# Fitting a helical minibinder to a prolyl isomerase

How does a stiff helix grip a surface made largely of loops? The target here is a eukaryotic peptidyl-prolyl cis-trans isomerase, an enzyme that speeds rotation about the peptide bond preceding proline. The site mixes exposed backbone, aromatic rings and charges of both signs, so a binder has to cover greasy patches while compensating polar groups for the water they lose.

Target sequence: MKSFRDYVWLDIAIDDVVIGRITAELFTELVPKTAKNFKMLTTGEMGPNLSFSNSKCHRILKGFIVQCGDFTDGNGYGGRSIYGTKFDDEPNGLRLKHSKRYVLQMANSGPNTNGSQFCIMLGPAPHLNGKHVVFGEVIDGFEVVDKMEAAGVDYDGAPTSHTVKIISGGQVKV

Starting binder, 64 residues: MNKEQLKELEILAEYIIEVAEEFFEAVEKGEFGSLQELLHMIYQIRNNPGIIKKVLREMKEEER

Backbone model:
Amino acid sequence: MKSFRDYVWLDIAIDDVVIGRITAELFTELVPKTAKNFKMLTTGEMGPNLSFSNSKCHRILKGFIVQCGDFTDGNGYGGRSIYGTKFDDEPNGLRLKHSKRYVLQMANSGPNTNGSQFCIMLGPAPHLNGKHVVFGEVIDGFEVVDKMEAAGVDYDGAPTSHTVKIISGGQVKV
Amino acid sequence: MNKEQLKELEILAEYIIEVAEEFFEAVEKGEFGSLQELLHMIYQIRNNPGIIKKVLREMKEEER
């Protein structure tokens, strides 16, 4: 672990059963604003209205993404950042590539529209490069991510049969 | 009308147009790397109208 980076954990449940913990490295020195937003929403220390706790991962597409972080609406239309409704793309994060599984990126609704929704990448996605801020990487709990993927569907609109949630999160003390 | 909400609507709508143009160009020229790439463009086109409807509802509630 690097002393100039933040590390966070998220406990995951599937169908109300806690299945384990994922740990992520945040690229704090490259994307300090994005990393702080994710850390604060993970710990929930700014209050229950700015927290990933008990929020759904509402969109899981096998081989592509696990999309989470819409803690206001739970459906992809909501979320907000610790800075307000939206915040700008950090250029360093746009230059980082969606090069492999376990990369963390910000979901958005166009340029400079980062809120709280994010994706865990389930494989390379070069078509997203330059369009989404990359801000971190899963470094532990890979089997938990694999189980989240298994609970997903093959395409948007397919019937879902599982509920995946972030139960809680915190900061890893270094 | 809140100036911030109007700006949000403009950004959402402009992005729909941008992605739709990108989609047509990619399909017309056959220049796309994967089916996932095309499906992501379709998702963006579909999702932003949902956000727009949410913002419009919030604006109407504030008029009361």

All structures and outcomes here come from computation, with nothing measured at the bench.

The binder's second helix supplies most of the starting interface, running from the target's Phe64 and His127 past Arg59 to Tyr77 and Asp73. Its first helix reaches the target's loop from Ser109 to Pro111, as well as Lys131. Each mutant is built on the running best and compared with it.

## The second helix and the binder's loops

With I51L, the binder is predicted to fall far short of the running best, which is the starting design. Ile51, on the second helix, rests against the target's Tyr77, whereas the leucine mutant has no reliable docked position. Leucine is just as greasy but branches one carbon farther out, so shape may matter against this ring.

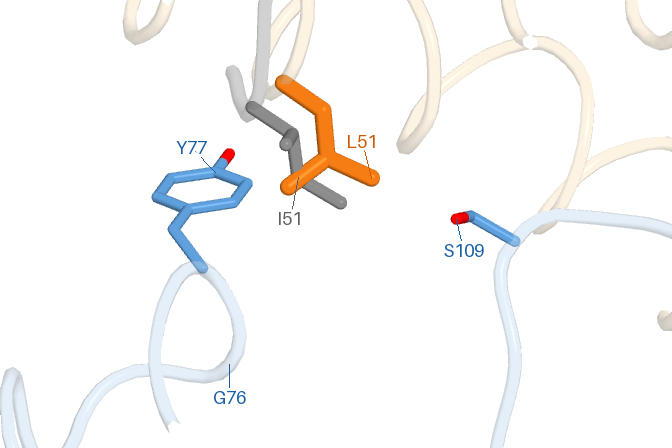
I51L near the target's Gly76, Tyr77 and Ser109, with the old side chain in gray, the new one in orange and target residues in blue. Throughout, dashed lines are the polar contacts of just the one model drawn; a bond that most other predictions lack is treated as absent in the text.

Given S34G, the model expects greatly diminished binding. The binder's Ser34 sits in the loop before the second helix and has no lasting contact with the target, yet the mutant cannot be placed with confidence. Glycine might loosen the start of the helix, but the contacts offer no explanation.

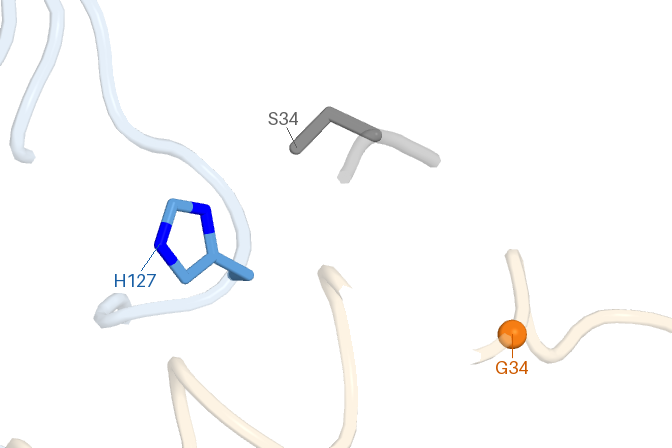
S34G overlaid on the earlier design's pose, near the target's His127.

Q44S makes the binder a much weaker partner in the prediction. Gln44, midway along the second helix, only grazes the target's His132, and with serine the docking becomes uncertain. Serine has less reach and favors helices less, and either could contribute.

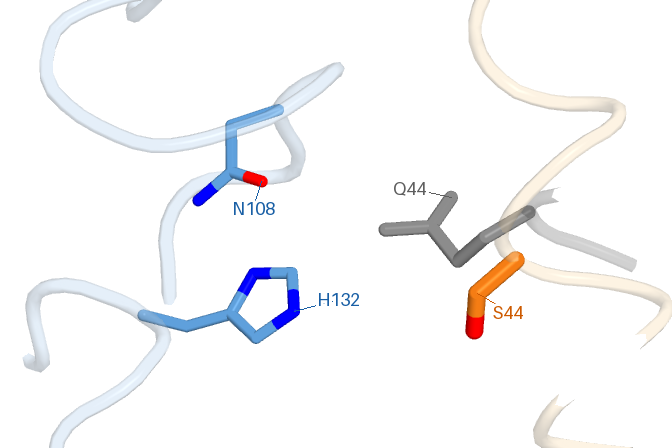
Q44S superimposed on the earlier pose, with the target's Asn108 and His132.

For N2E, the computed verdict is far looser binding. Asn2 lies at the binder's amino terminus, away from the target, so no lost contact explains why this mutant also fails to settle. Such sensitivity to a remote change suggests that the starting pose is fragile, and that failures on this background say only a little about local chemistry.

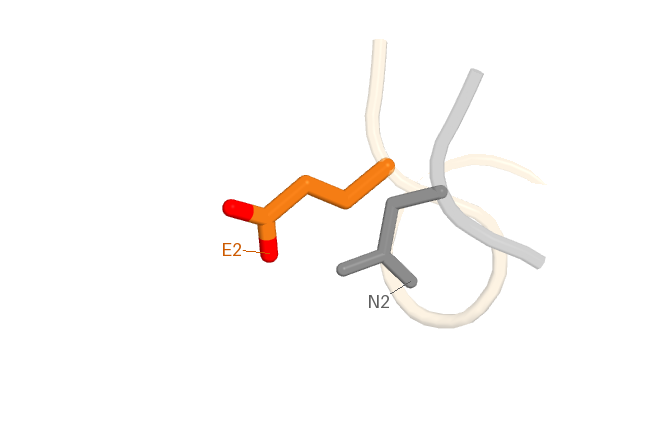
N2E laid onto the earlier pose, with no target residue close enough to draw.

With H40V, the predicted hold on the target loosens sharply. His40, on the second helix, lies against the target's Phe64 and Leu128, and the valine mutant yields no trustworthy complex. Valine is short, cannot hydrogen bond through its side chain and is a modest helix former, so it may offer too little here.

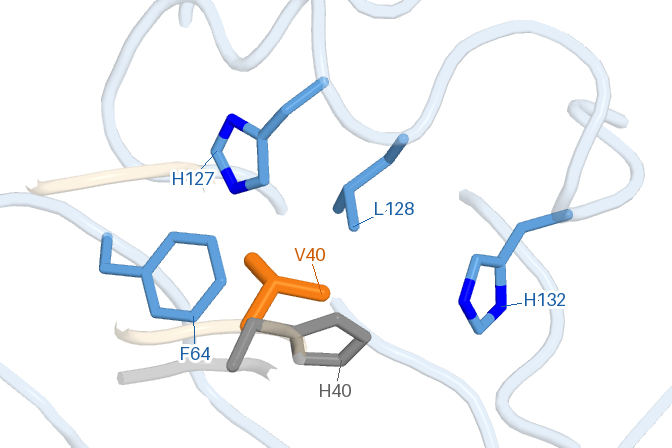
H40V placed on the earlier pose, among the target's Phe64, His127, Leu128 and His132.

## Polar contacts at Ser109 and Lys131

N48D leaves the binder well behind the running best in the model. Asn48, on the second helix, hydrogen bonds to the backbone of the target's Ser109, while the aspartate version finds no convincing pose. Aspartate keeps the shape but swaps a hydrogen bond donor for a negative charge, plausibly an expensive trade in a sheltered spot.

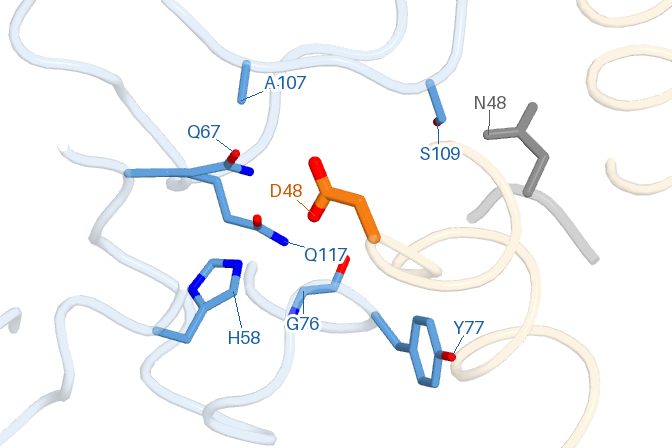
N48D overlaid on the earlier pose, with nearby target residues including Gln67, Tyr77 and Ser109.

Given E22L, binding is expected to drop steeply. Glu22, on the first helix, forms a salt bridge with the target's Lys131. Leucine has no charge to offer the lysine, which may be why its placement is uncertain. The starting design remains the running best.

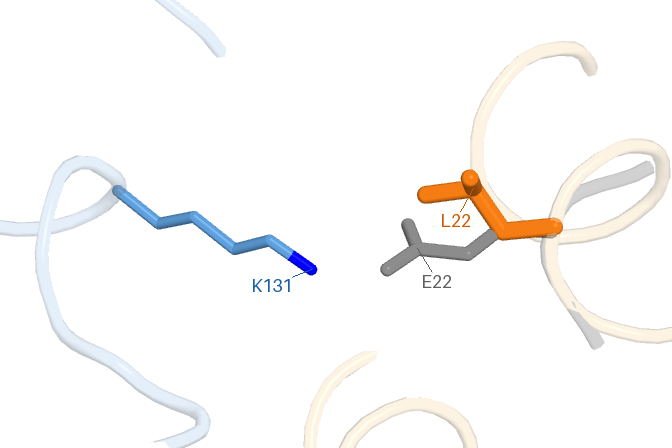
E22L superimposed on the earlier pose, beside the target's Lys131.

## Around Phe64

L39Q renders the binder far more potent in the prediction. Neither leucine nor glutamine at this second-helix position keeps steady contact with the target, but the neighboring His40 gains a hydrogen bond to the target's His132. The benefit looks indirect, perhaps a shift in how the helix sits once a greasy side chain turns polar. This mutant becomes the running best.

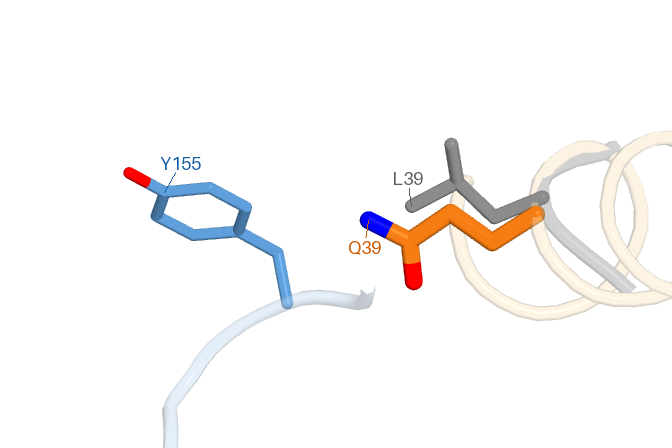
L39Q, with the target's Tyr155 nearby.

Q36H is likely on par with the running best, according to the model. Gln36, early in the second helix, now hydrogen bonds to the backbone of the target's Gly63 and leans on Phe64. Histidine gives up that bond but packs against both residues, apparently an even exchange. Gln36 stays.

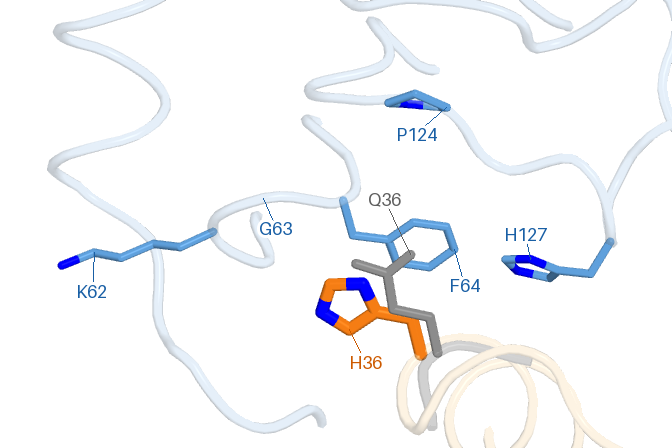
Q36H beside the target's Lys62, Gly63, Phe64, Pro124 and His127.

## The first helix

With I11Q, the computed grip is essentially unchanged. The binder's Ile11 just brushes the target's Thr113, and glutamine makes no consistent contact. Losing so marginal a touch seems to cost little, and the mutation is not kept.

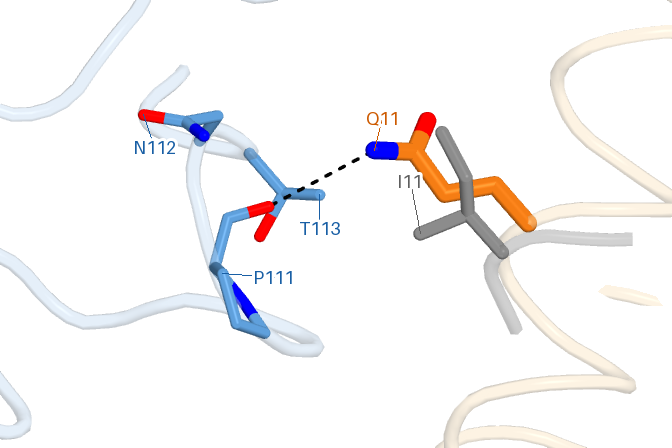
I11Q near the target's Pro111, Asn112 and Thr113.

With E22M, the binder badly underperforms the running best in the prediction. The salt bridge from Glu22 to the target's Lys131 is removed, and no dependable pose emerges. Methionine is long and flexible like glutamate but neutral, which points to charge as the missing ingredient.

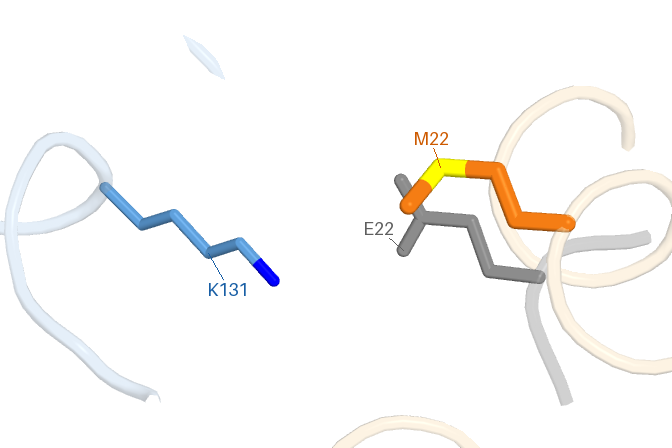
E22M next to the target's Lys131.

Given Y15N, the model expects much poorer binding. The binder's Tyr15 spreads over the target's Ser109, Gly110 and Pro111. Asparagine still touches Ser109 and Gly110, and even adds a hydrogen bond to the Ser109 backbone, but it loses Pro111. Aromatic rings stack well on proline and flat stretches of backbone, and the new bond apparently cannot replace that coverage.

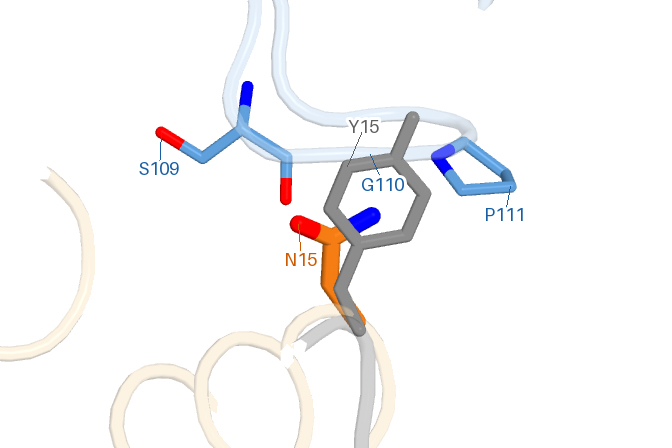
Y15N against the target's Ser109, Gly110 and Pro111.

## The rim: Gly63, Thr113 and Asp73

Q36F makes the binder neither more nor less potent in the model. Like histidine, phenylalanine trades the hydrogen bond from Gln36 to the target's Gly63 backbone for packing on Gly63 and Phe64. A greasier ring brings no evident advantage, so glutamine stays.

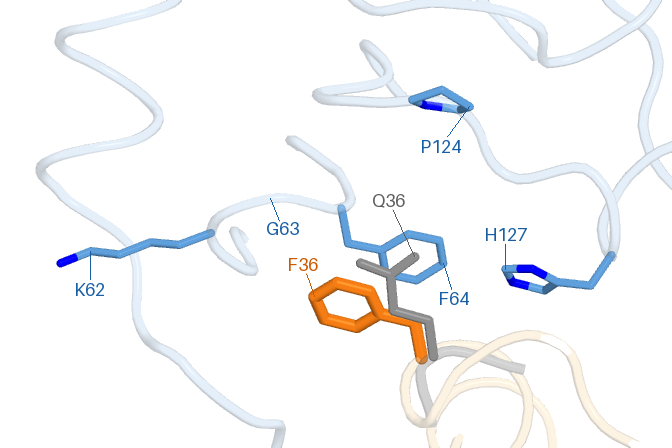
Q36F with the target's Lys62, Gly63, Phe64, Pro124 and His127.

For I11L, predicted binding comes out about level with the running best. Leucine, like glutamine, lets go of the faint contact between the binder's Ile11 and the target's Thr113. With polar and nonpolar replacements both tolerated, this position looks peripheral, and it remains isoleucine.

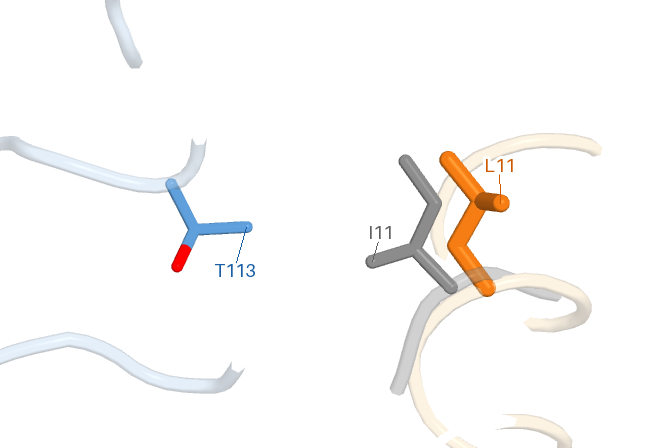
I11L near the target's Thr113.

With K54I, the modelled hold loosens. Lys54, late in the second helix, packs against the target's Tyr77 and Asp73 and forms a salt bridge with the aspartate. Isoleucine retains only Tyr77. A salt bridge appears elsewhere, between the binder's Arg46 and the target's Asp156, without making up the loss. Lysine probably suits this spot because it pairs a hydrocarbon stem with a charged tip, and it is retained.

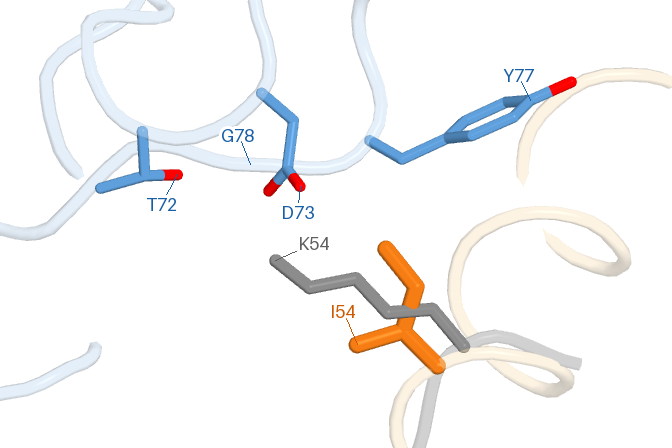
K54I among the target's Thr72, Asp73, Tyr77 and Gly78.

## The surface around Arg59

With H40E, the binder is predicted to outperform the running best. The binder's His40 had been touching the target's Leu128 and hydrogen bonding to His132. Glutamate gives these up for a salt bridge with Arg59 and packing on Phe64, while the binder's Gln36 picks up His127. The new charge also sits close to the target's negative Asp156, but pairing with arginine, which valine could not do, seems to outweigh the repulsion. The running best is now L39Q+H40E.

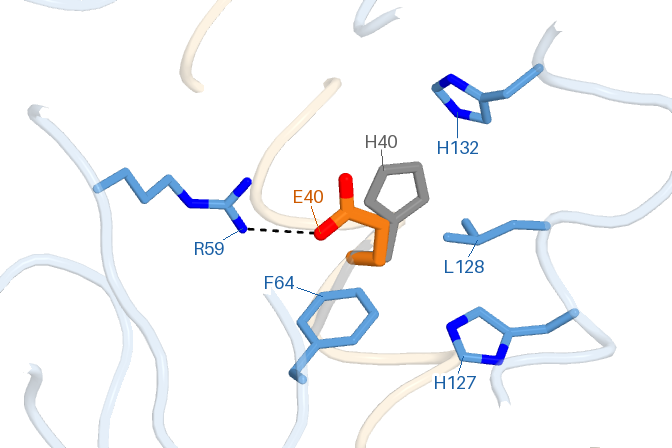
H40E with the target's Arg59, Phe64, His127, Leu128 and His132.

## The flanks: Lys62 and Lys131

Given E21K, the model expects diminished binding. Neither glutamate nor lysine at this first-helix position has a persistent partner on the target, so the contacts leave the result unexplained. Reversing the charge could disturb the binder's own helix or its longer-range attraction to the target. Glu21 stays.

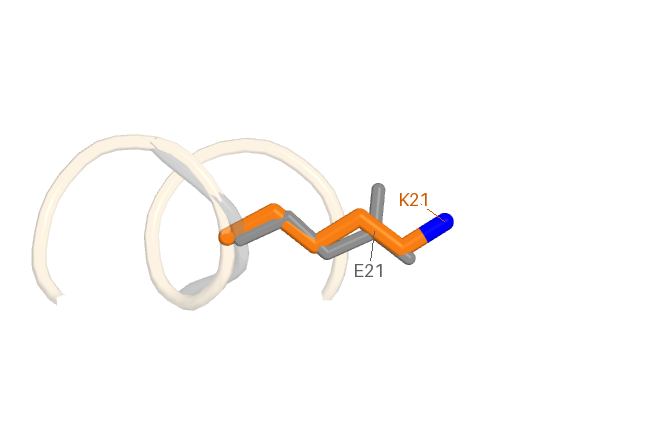
E21K, with no target residue near enough to be shown.

Q36Y renders the binder less potent in the prediction. In the running best, Gln36 lies against the target's Phe64 and His127. Tyrosine keeps Phe64, adds Gly63 and hydrogen bonds to the Lys62 backbone, but leaves His127. The binder's Glu40 also moves away from the target's Asp156. These apparent gains do not pay off, perhaps because His127 is lost or the helix shifts. Histidine and phenylalanine were tried before H40E, so the difference cannot be pinned on tyrosine's hydroxyl. The mutation is dropped.

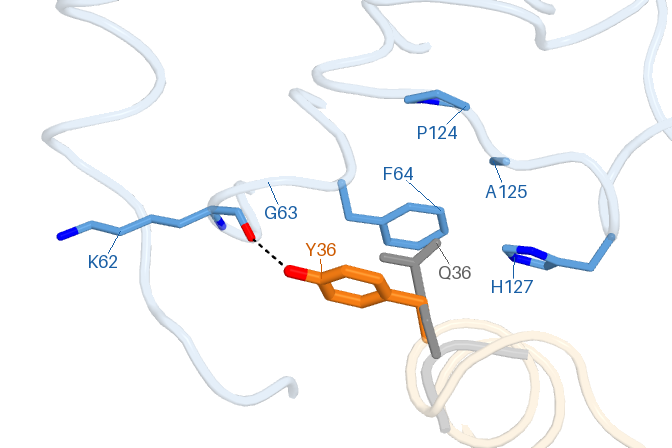
Q36Y near the target's Lys62, Gly63, Phe64, Pro124, Ala125 and His127.

For E22H, the computed outcome is far looser binding. The binder's Glu22 salt bridge to the target's Lys131 disappears, and histidine finds no stable contact. Across the interface, the binder's Gln36 trades His127 for a hydrogen bond to the Gly63 backbone, and Glu40 draws away from Asp156, suggesting that the whole binder shifts. Histidine, like leucine and methionine, lacks the negative charge that appears to anchor this side, so Glu22 is kept.

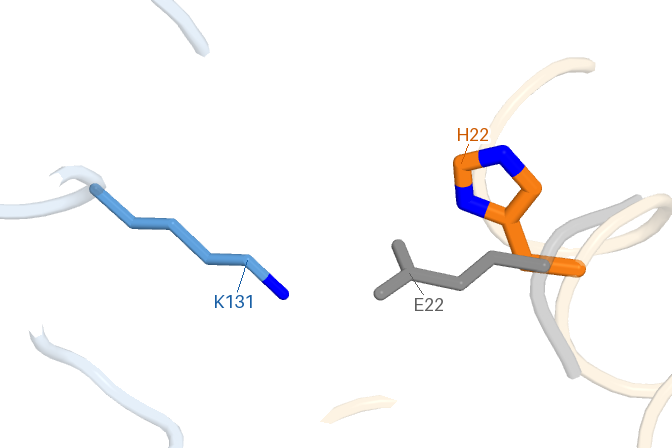
E22H beside the target's Lys131.

## What this target wants

The best design overall is L39Q+H40E, with a confidently modelled interface and far better predicted binding than the start.

Final sequence: MNKEQLKELEILAEYIIEVAEEFFEAVEKGEFGSLQELQEMIYQIRNNPGIIKKVLREMKEEER

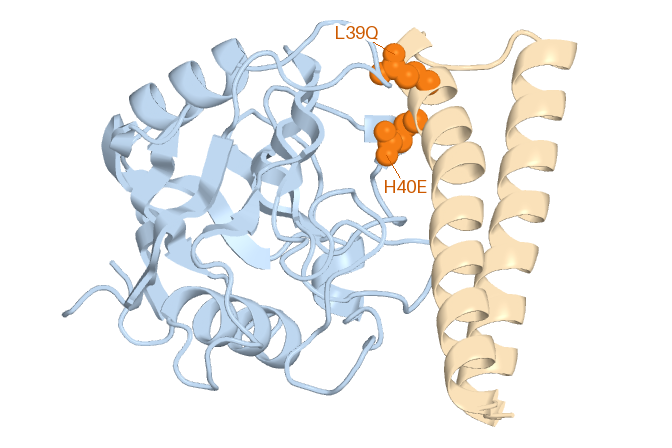
The whole final complex, with the target in pale blue, the binder in pale orange and the side chains changed from the start as orange spheres.

The predictions favor matching the target's charges, with binder glutamates at 22 and 40 for Lys131 and Arg59, and lysine at 54 for Asp73. They also favor a broad ring at binder position 15 over the loop from Ser109 to Pro111, and glutamine over leucine at 39, although that residue has no steady contact.

More tentatively, since their replacements were tested on the fragile start, they favor the binder's Ile51 against Tyr77 and the neutral amides Gln44 and Asn48, which hydrogen bond to the target's backbone at Asn108 and Ser109 in the final model. The binder's Glu37, Tyr43 and Asn47 meet His127, Arg59 and the Gly76 backbone respectively, but were never varied.

Binder position 11 tolerates both substitutions tried, and rings at 36 bring no predicted gain, with tyrosine a loss. The models argue against removing the charge at 22 or 54, shrinking Tyr15 or making position 21 positive. They also advise against judging a mutation by a new hydrogen bond alone, since both Y15N and Q36Y gain one and are predicted to bind more weakly.